The target was a DUF6922 domain-containing protein from Capnocytophaga, or possibly one domain of it. Its site was mostly helical, with a charged stretch including Asp46, Arg50 and Glu53, and a tyrosine-rich stretch running from Asp72 to Arg89.

Target sequence: MNNTDLDKEFKAHIHPRVFWDCRFEELDIEKDKIFIIGRVLMRGTDKEIRFIEDNFSLQEIKEAVERSTEVDDICVNYYTKLYLYESRRKQSSRSTFPAGASLQLMPNCK

Starting design, an 82-residue helical minibinder: MLDKIVEVIVNQFGDNDEKKRLFYSMVEDAKERGRISELEGKDYEDFIFFFWYLLRRLGNEMGEKYDVEVYREIYKIIKENR

Modelled complex:
């Protein structure tokens, strides 16, 4: 079974305004997964972001934010950190994260 | 400990009850997903991006953009209420 039901749910739960620069009807959650996840996580409402979190694993989301050009460092660090902590809870407690989770994401200068 | 930090952050919203309600809703959703339990008792103060991303989501809902000073102040509050 493919994700035809997921594509219907995506189009029912995500407002087309999030994809103002696309033909929304032509988006496909399977083919455009990285783009759709990144765009919604960056620009969506809380409910729209919850849809992404409900329907994709942390691993899928982590891979999407690492590959997407739509997201900023705050978004990347949030999901990659959550994935890392979940993975370490299941094995051992070592953490190395190249993107950093410190004030480096929000420097003092504008 | 988490509840204390959330309350201090929410107090930054003044009398804006809708913003407070939305932020509480985001925190509750993260609890229901088990995401917050993974933060507690470890590098919680270094997990500052958790609250920064929630502020991003809140800004999207409210039609607001928070400048760097808001994010920096939240970081300071979190460190002070450890």
């Amino acid at each position: 079974m493919n994700n035809t039901d997921l594509d219907k749910e995506f189009k029912a739960h995500i407002h087309p305004r999030v994809f103002w620069d696309c033909r929304f009807e032509e988006l496909d959650i399977e083919k455009d997964k990285i783009f759709i996840i990144g765009r919604v996580l960056m620009r969506g409402t809380d409910k729209e972001i919850r849809f992404i979190e409900d329907n994709f694993s942390l691993q899928e989301i982590k891979e999407a934010v690492e590959r997407s050009t739509e997201v900023d460092d705050i978004c990347v660090n949030y999901y990659t950190k959550l994935y890392l902590y979940e993975s370490r809870r299941k094995q051992s407690s070592r953490s190395t994260f190249p993107a950093g989770a410190s004030l480096q994401l929000m420097p003092n200068c504008k | 400990m988490l509840d204390k930090i959330v309350e201090v952050i929410v107090n930054q919203f003044g009398d804006n009850d809708e913003k407070k309600r939305l932020f509480y809703s985001m925190v509750e959703d993260a609890k229901e997903r088990g995401r917050i339990s993974e933060l507690e008792g470890k590098d919680y103060e270094d997990f500052i991006f958790f609250f920064w991303y929630l502020l991003r989501r809140l800004g999207n809902e409210m039609g607001e953009k928070y400048d760097v000073e808001v994010y920096r102040e939240i970081y300071k509050i979190i460190k002070e209420n450890r």

Nothing was measured in the laboratory: all structures were computed, and each effect was judged from the modelled interface. Each trial was built on and compared with the template, the best design up to that point.

## Trial 1

E61P + R72M gave a poorer predicted binder, with no reliable pose, and was dropped. Binder Glu61, in helix 4, had rested on target Thr45 and hydrogen-bonded to the target's Asp46 backbone, whereas binder Arg72 had no steady contact. Proline cannot supply that side-chain bond and tends to distort helices, making it the likelier cause.

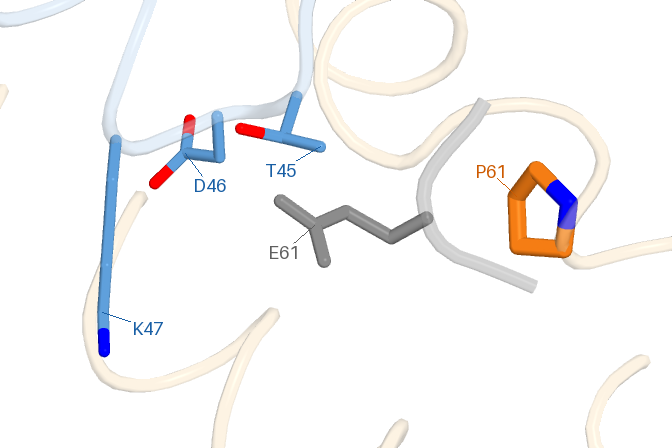
E61P overlaid on the earlier pose near target Thr45 and Asp46, with the old side chain gray, the new one orange and target residues blue. These views use one predicted model apiece and draw its polar contacts as dashes; the text goes by what most predictions agree on, which may be fewer bonds.

## Trial 2

F49T + E61P was disfavored by the calculation, leaving the template unchanged. The variant could not be placed confidently. Binder Phe49, in helix 4, had lain against target Asn77, and threonine offers much less surface, but the proline alone might have accounted for the result.

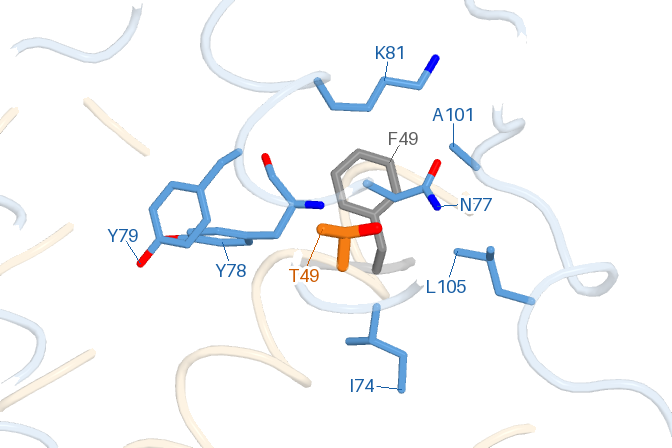
F49T overlaid on the earlier pose near target Ile74, Asn77 and Tyr78.

## Trial 3

With M26I + K42A, computed binding went up, and the pair entered the template. Binder Ile26, in helix 2, touched target Asp46 as methionine had. Loop residue Ala42 settled against target Tyr85, where lysine had made no steady contact, while binder Glu38 left that ring. Binder Leu39 and Phe50 also reached target Leu82, and binder Leu54 reached target Tyr78. A shorter side chain at 42 may have allowed closer nonpolar packing.

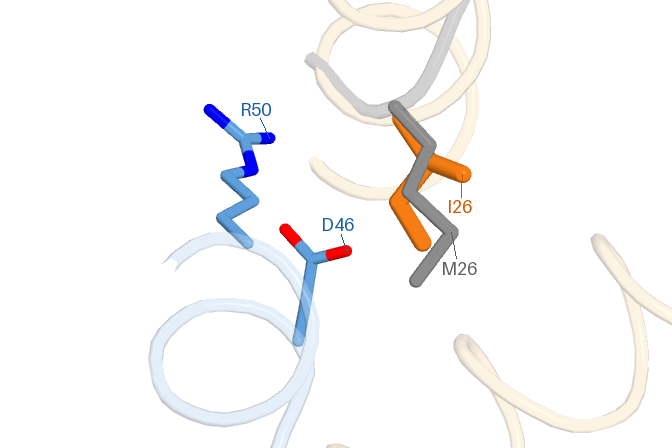
M26I beside target Asp46 and Arg50.

## Trial 4

The modelled interface deteriorated with E38N + E61M, which was discarded. Binder Glu38, in helix 3, had sat close to the like-charged target Glu86, so neutralizing it might have helped. Methionine at 61, however, could not keep the hydrogen bond to the target's Asp46 backbone. Without a dependable pose, the cause remained uncertain.

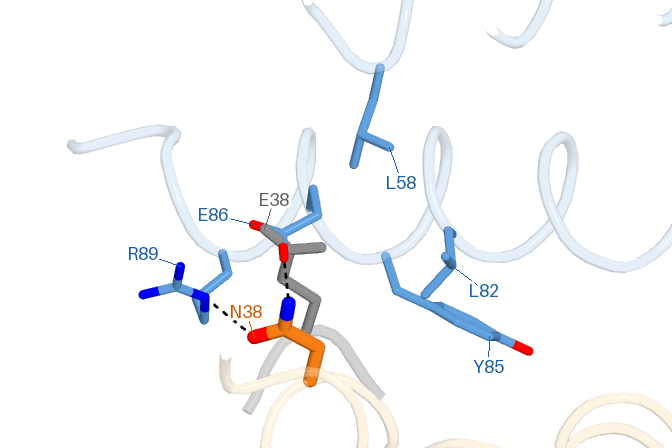
E38N near target Tyr85, Glu86 and Arg89.

## Trial 5

R56Y + R57H was a far poorer predicted binder and was not retained. Both arginines lay in binder helix 4, where Arg56 had formed a salt bridge with target Asp72, and Arg57 with target Asp46 and Glu53. Tyrosine and the mostly neutral histidine were probably unable to satisfy these acids, and no convincing pose emerged.

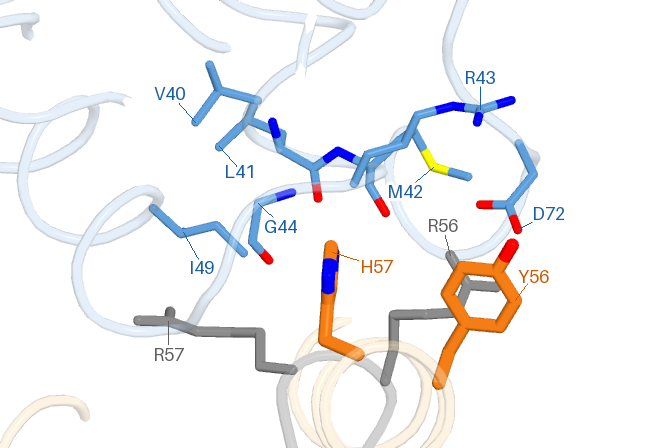
R56Y + R57H overlaid on the earlier pose near target Met42, Ile49 and Asp72.

## Trial 6

Computed binding went down with D46E + F50I, so the template stood. In helix 4, binder Asp46 had paired with target Lys81 and hydrogen-bonded to target Tyr85, while binder Phe50 covered target Tyr78 and Leu82. The variant's placement was uncertain, but a longer acid could have upset the polar geometry, and isoleucine could have left the nonpolar patch underfilled.

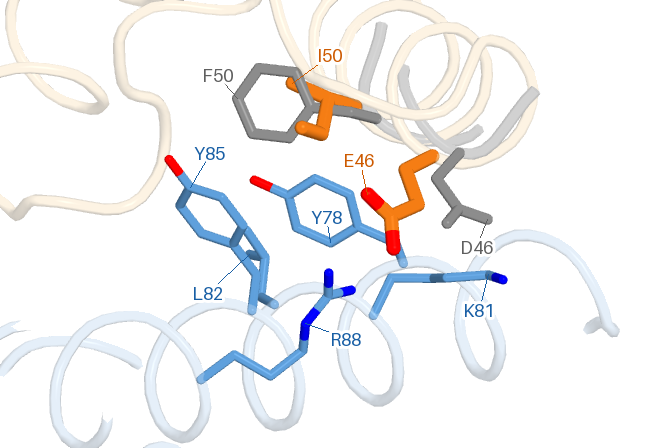
D46E + F50I near target Tyr78, Lys81, Leu82 and Tyr85.

## Trial 7

D29T + Y53F was strongly disfavored by the calculation and was set aside, lacking a reliable pose. Binder Asp29, in helix 2, had formed a salt bridge with target Arg50. Binder Tyr53, in helix 4, had nestled among target Ile74, Cys75, Tyr78 and Tyr79 and hydrogen-bonded to the target's Leu41 backbone. Phenylalanine kept the ring but not the hydroxyl, so two polar links were presumably lost together.

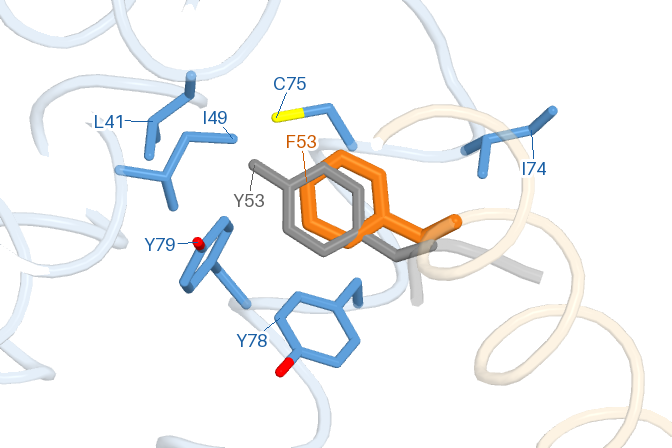
Y53F among target Leu41, Ile74, Cys75, Tyr78 and Tyr79.

## Trial 8

With S25W + A42R, the modelled interface deteriorated sharply, and neither substitution was kept. Binder Ser25, in helix 2, had hydrogen-bonded to target Arg50 through both backbone and side chain, and binder Ala42 had fitted against target Tyr85. Both replacements were much bulkier and may have crowded the interface, although no trustworthy pose was available to show it.

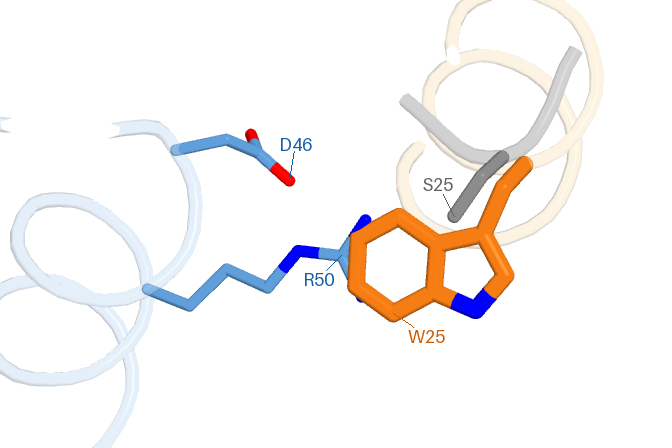
S25W overlaid on the earlier pose near target Asp46 and Arg50.

## Trial 9

D29Y + R56N lowered computed binding and was dropped. It removed the charges through which binder Asp29 had engaged target Arg50 and binder Arg56 had engaged target Asp72. Losing either salt bridge might explain why the variant found no settled position.

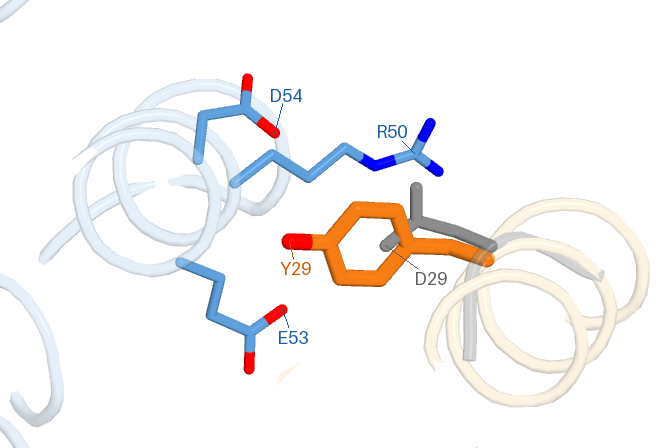
D29Y overlaid on the earlier pose near target Arg50, Glu53 and Asp54.

## Trial 10

The calculation strongly disfavored R57H + E61H, and the template remained. Histidine at binder position 57 was probably too short and too weakly charged to bridge target Asp46 and Glu53, while the second histidine put the bond to the target's Asp46 backbone at risk. As in trial 5, a variant carrying His57 had no credible pose.

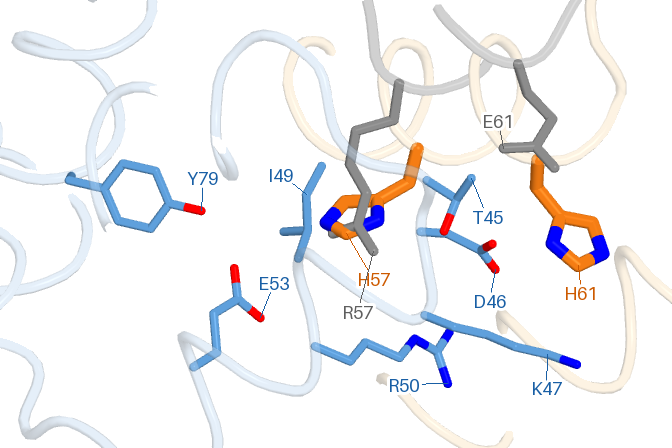
R57H + E61H near target Thr45, Asp46, Ile49 and Glu53.

## Trial 11

D29K + D46E made a poorer predicted binder and was not carried forward. Lysine at binder position 29 put a positive charge where aspartate had paired with target Arg50, which probably outweighed any attraction to nearby target Glu53. Glutamate again lengthened the acid facing target Lys81 and Tyr85. The pose was too uncertain to separate these effects.

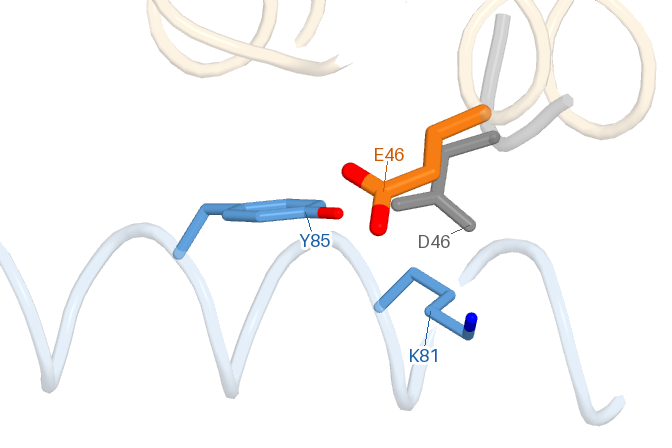
D46E overlaid on the earlier pose near target Lys81 and Tyr85.

## Trial 12

The modelled interface improved with E28K + E61S, which became the template. Binder position 28, in helix 2, had no steady contact before or after. Ser61 preserved the hydrogen bond to the target's Asp46 backbone, plausibly without the cost of bringing two acids together. Elsewhere, binder Phe49 gained contact with target Asp73 and Ile74, binder Glu38 moved from target Glu86 to Arg89, and binder Leu39 left target Leu82.

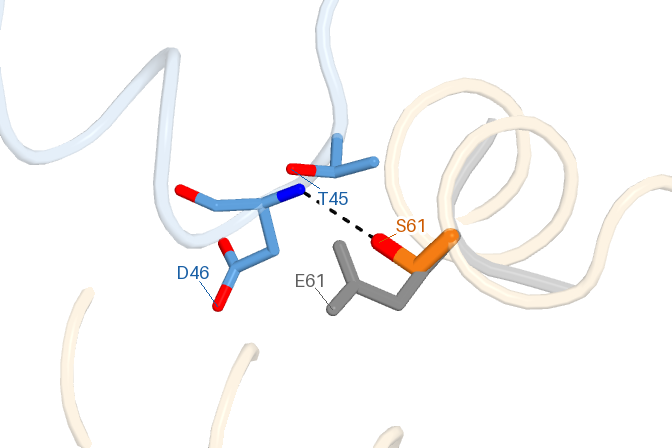
E61S near target Thr45 and Asp46, with the old binder overlaid on the new pose.

## Trial 13

L2M + E38L was favored by the calculation and was adopted. Binder position 2, in helix 1, stayed out of steady contact. Leu38 gave up glutamate's salt bridge with target Arg89 but lay across target Tyr85, Glu86 and Arg89, while binder Ser37 gained a hydrogen bond to that arginine. Broader packing seemed to be worth more here than the charge.

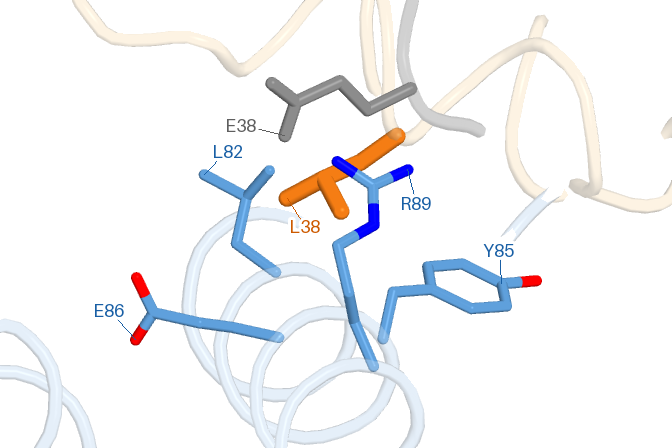
E38L beside target Tyr85, Glu86 and Arg89.

## Trial 14

Computed binding fell steeply with A42L + R57N, and the pair was discarded. Leucine added bulk where binder Ala42 had met target Tyr85. Asparagine, short and neutral, could not reproduce binder Arg57's salt bridges with target Asp46 and Glu53, and probably not its packing on target Ile49. No reliable pose resulted, as with the earlier replacements of this arginine.

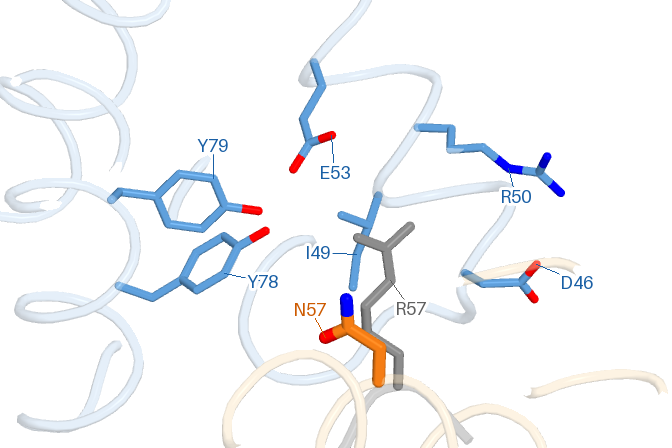
R57N near target Asp46, Ile49 and Glu53.

## Trial 15

Y53V + R56H was a poorer predicted binder, so the template was retained. Binder Val53 touched only target Tyr78, losing tyrosine's packing on target Ile74, Cys75 and Tyr79 and its hydrogen bonds to Tyr79 and the Leu41 backbone. Binder His56 bonded to the backbone of target Leu41 and Met42 but lost the salt bridge with Asp72. Binder Leu54 also left target Tyr78. The new bonds, including one from binder Arg57 to target Tyr79, apparently did not compensate.

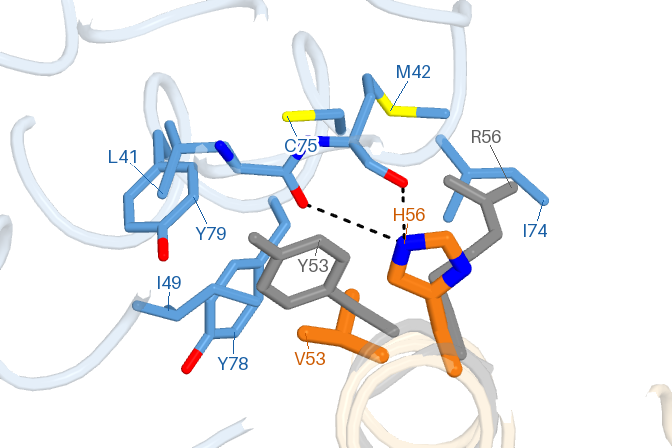
Y53V + R56H near target Leu41, Met42, Ile74 and Tyr78.

## Trial 16

R35K + S37E raised computed binding and was carried forward. In helix 3, binder Lys35 kept arginine's salt bridge with target Glu53 and its contact with target Leu82, and added a hydrogen bond to target Tyr78. Binder Glu37 only grazed target Arg89, to which serine had hydrogen-bonded. The new lysine bond or longer-range attraction to Arg89 may have helped, but the contacts did not settle which.

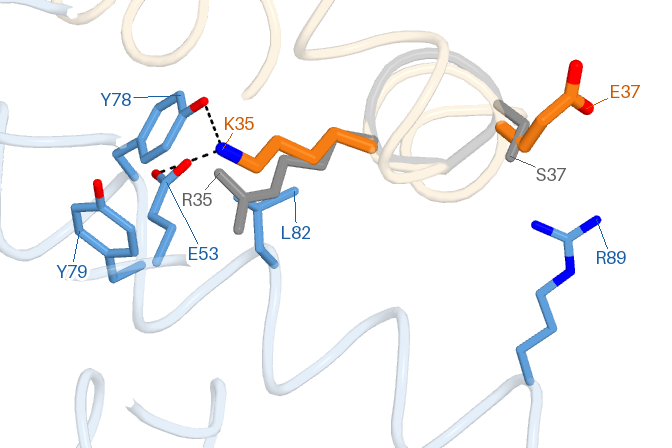
R35K + S37E near target Glu53, Tyr78, Leu82 and Arg89.

## Trial 17

K35Y + F49Y gave a better predicted binder and replaced the template. Binder Tyr35 gave up lysine's links to target Glu53 and Tyr78 and packed against target Leu58 and Leu82, suggesting that nonpolar coverage could substitute for charge there. Binder Tyr49 stayed on target Ile74 and Asn77 but left Asp73, with no evident gain. Binder Tyr53 lost its hydrogen bond to target Tyr79.

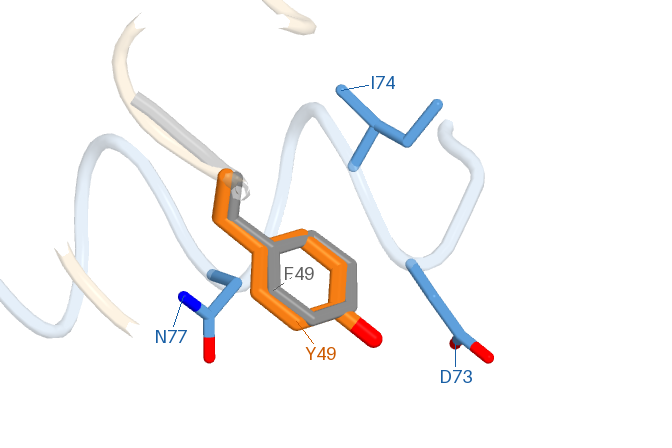
F49Y beside target Asp73, Ile74 and Asn77.

## Final design

The trial 17 variant was the best overall, a far better predicted binder than the start, with a confidently modelled interface. It carried L2M + M26I + E28K + R35Y + S37E + E38L + K42A + F49Y + E61S.

Final sequence: MMDKIVEVIVNQFGDNDEKKRLFYSIVKDAKERGYIELLEGADYEDFIYFFWYLLRRLGNSMGEKYDVEVYREIYKIIKENR

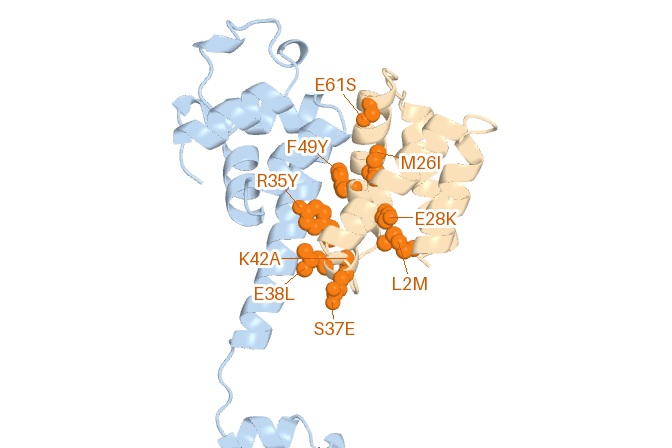
The final complex, with the target pale blue, the binder pale orange and side chains that differ from the start as orange spheres.

## What the target favored

Because substitutions came in pairs, each positional preference was an inference. The predictions favored a helix 4 core with binder Tyr53 among target Ile74, Cys75, Tyr78 and Tyr79, its hydroxyl reaching the Leu41 backbone, flanked by aromatic residues at binder positions 49 and 50. Around it they favored matched charges: binder Arg57 with target Asp46 and Glu53, binder Arg56 with target Asp72, binder Asp29 with target Arg50, and binder Asp46 with target Lys81.

Along target Leu58, Leu82 and Tyr85, the calculation preferred packing from binder Tyr35, Leu38 and a small Ala42, with binder Glu37 finally pairing with target Arg89. Small hydrogen-bonding serines suited binder positions 25 and 61.

The predictions argued against replacing Arg57, which accompanied a large loss every time. They also disfavored variants that removed the charge at binder positions 29 or 56, lengthened the acid at 46, lost the tyrosine at 53, added bulk at 25 or to Ala42, or placed proline, methionine or histidine at 61.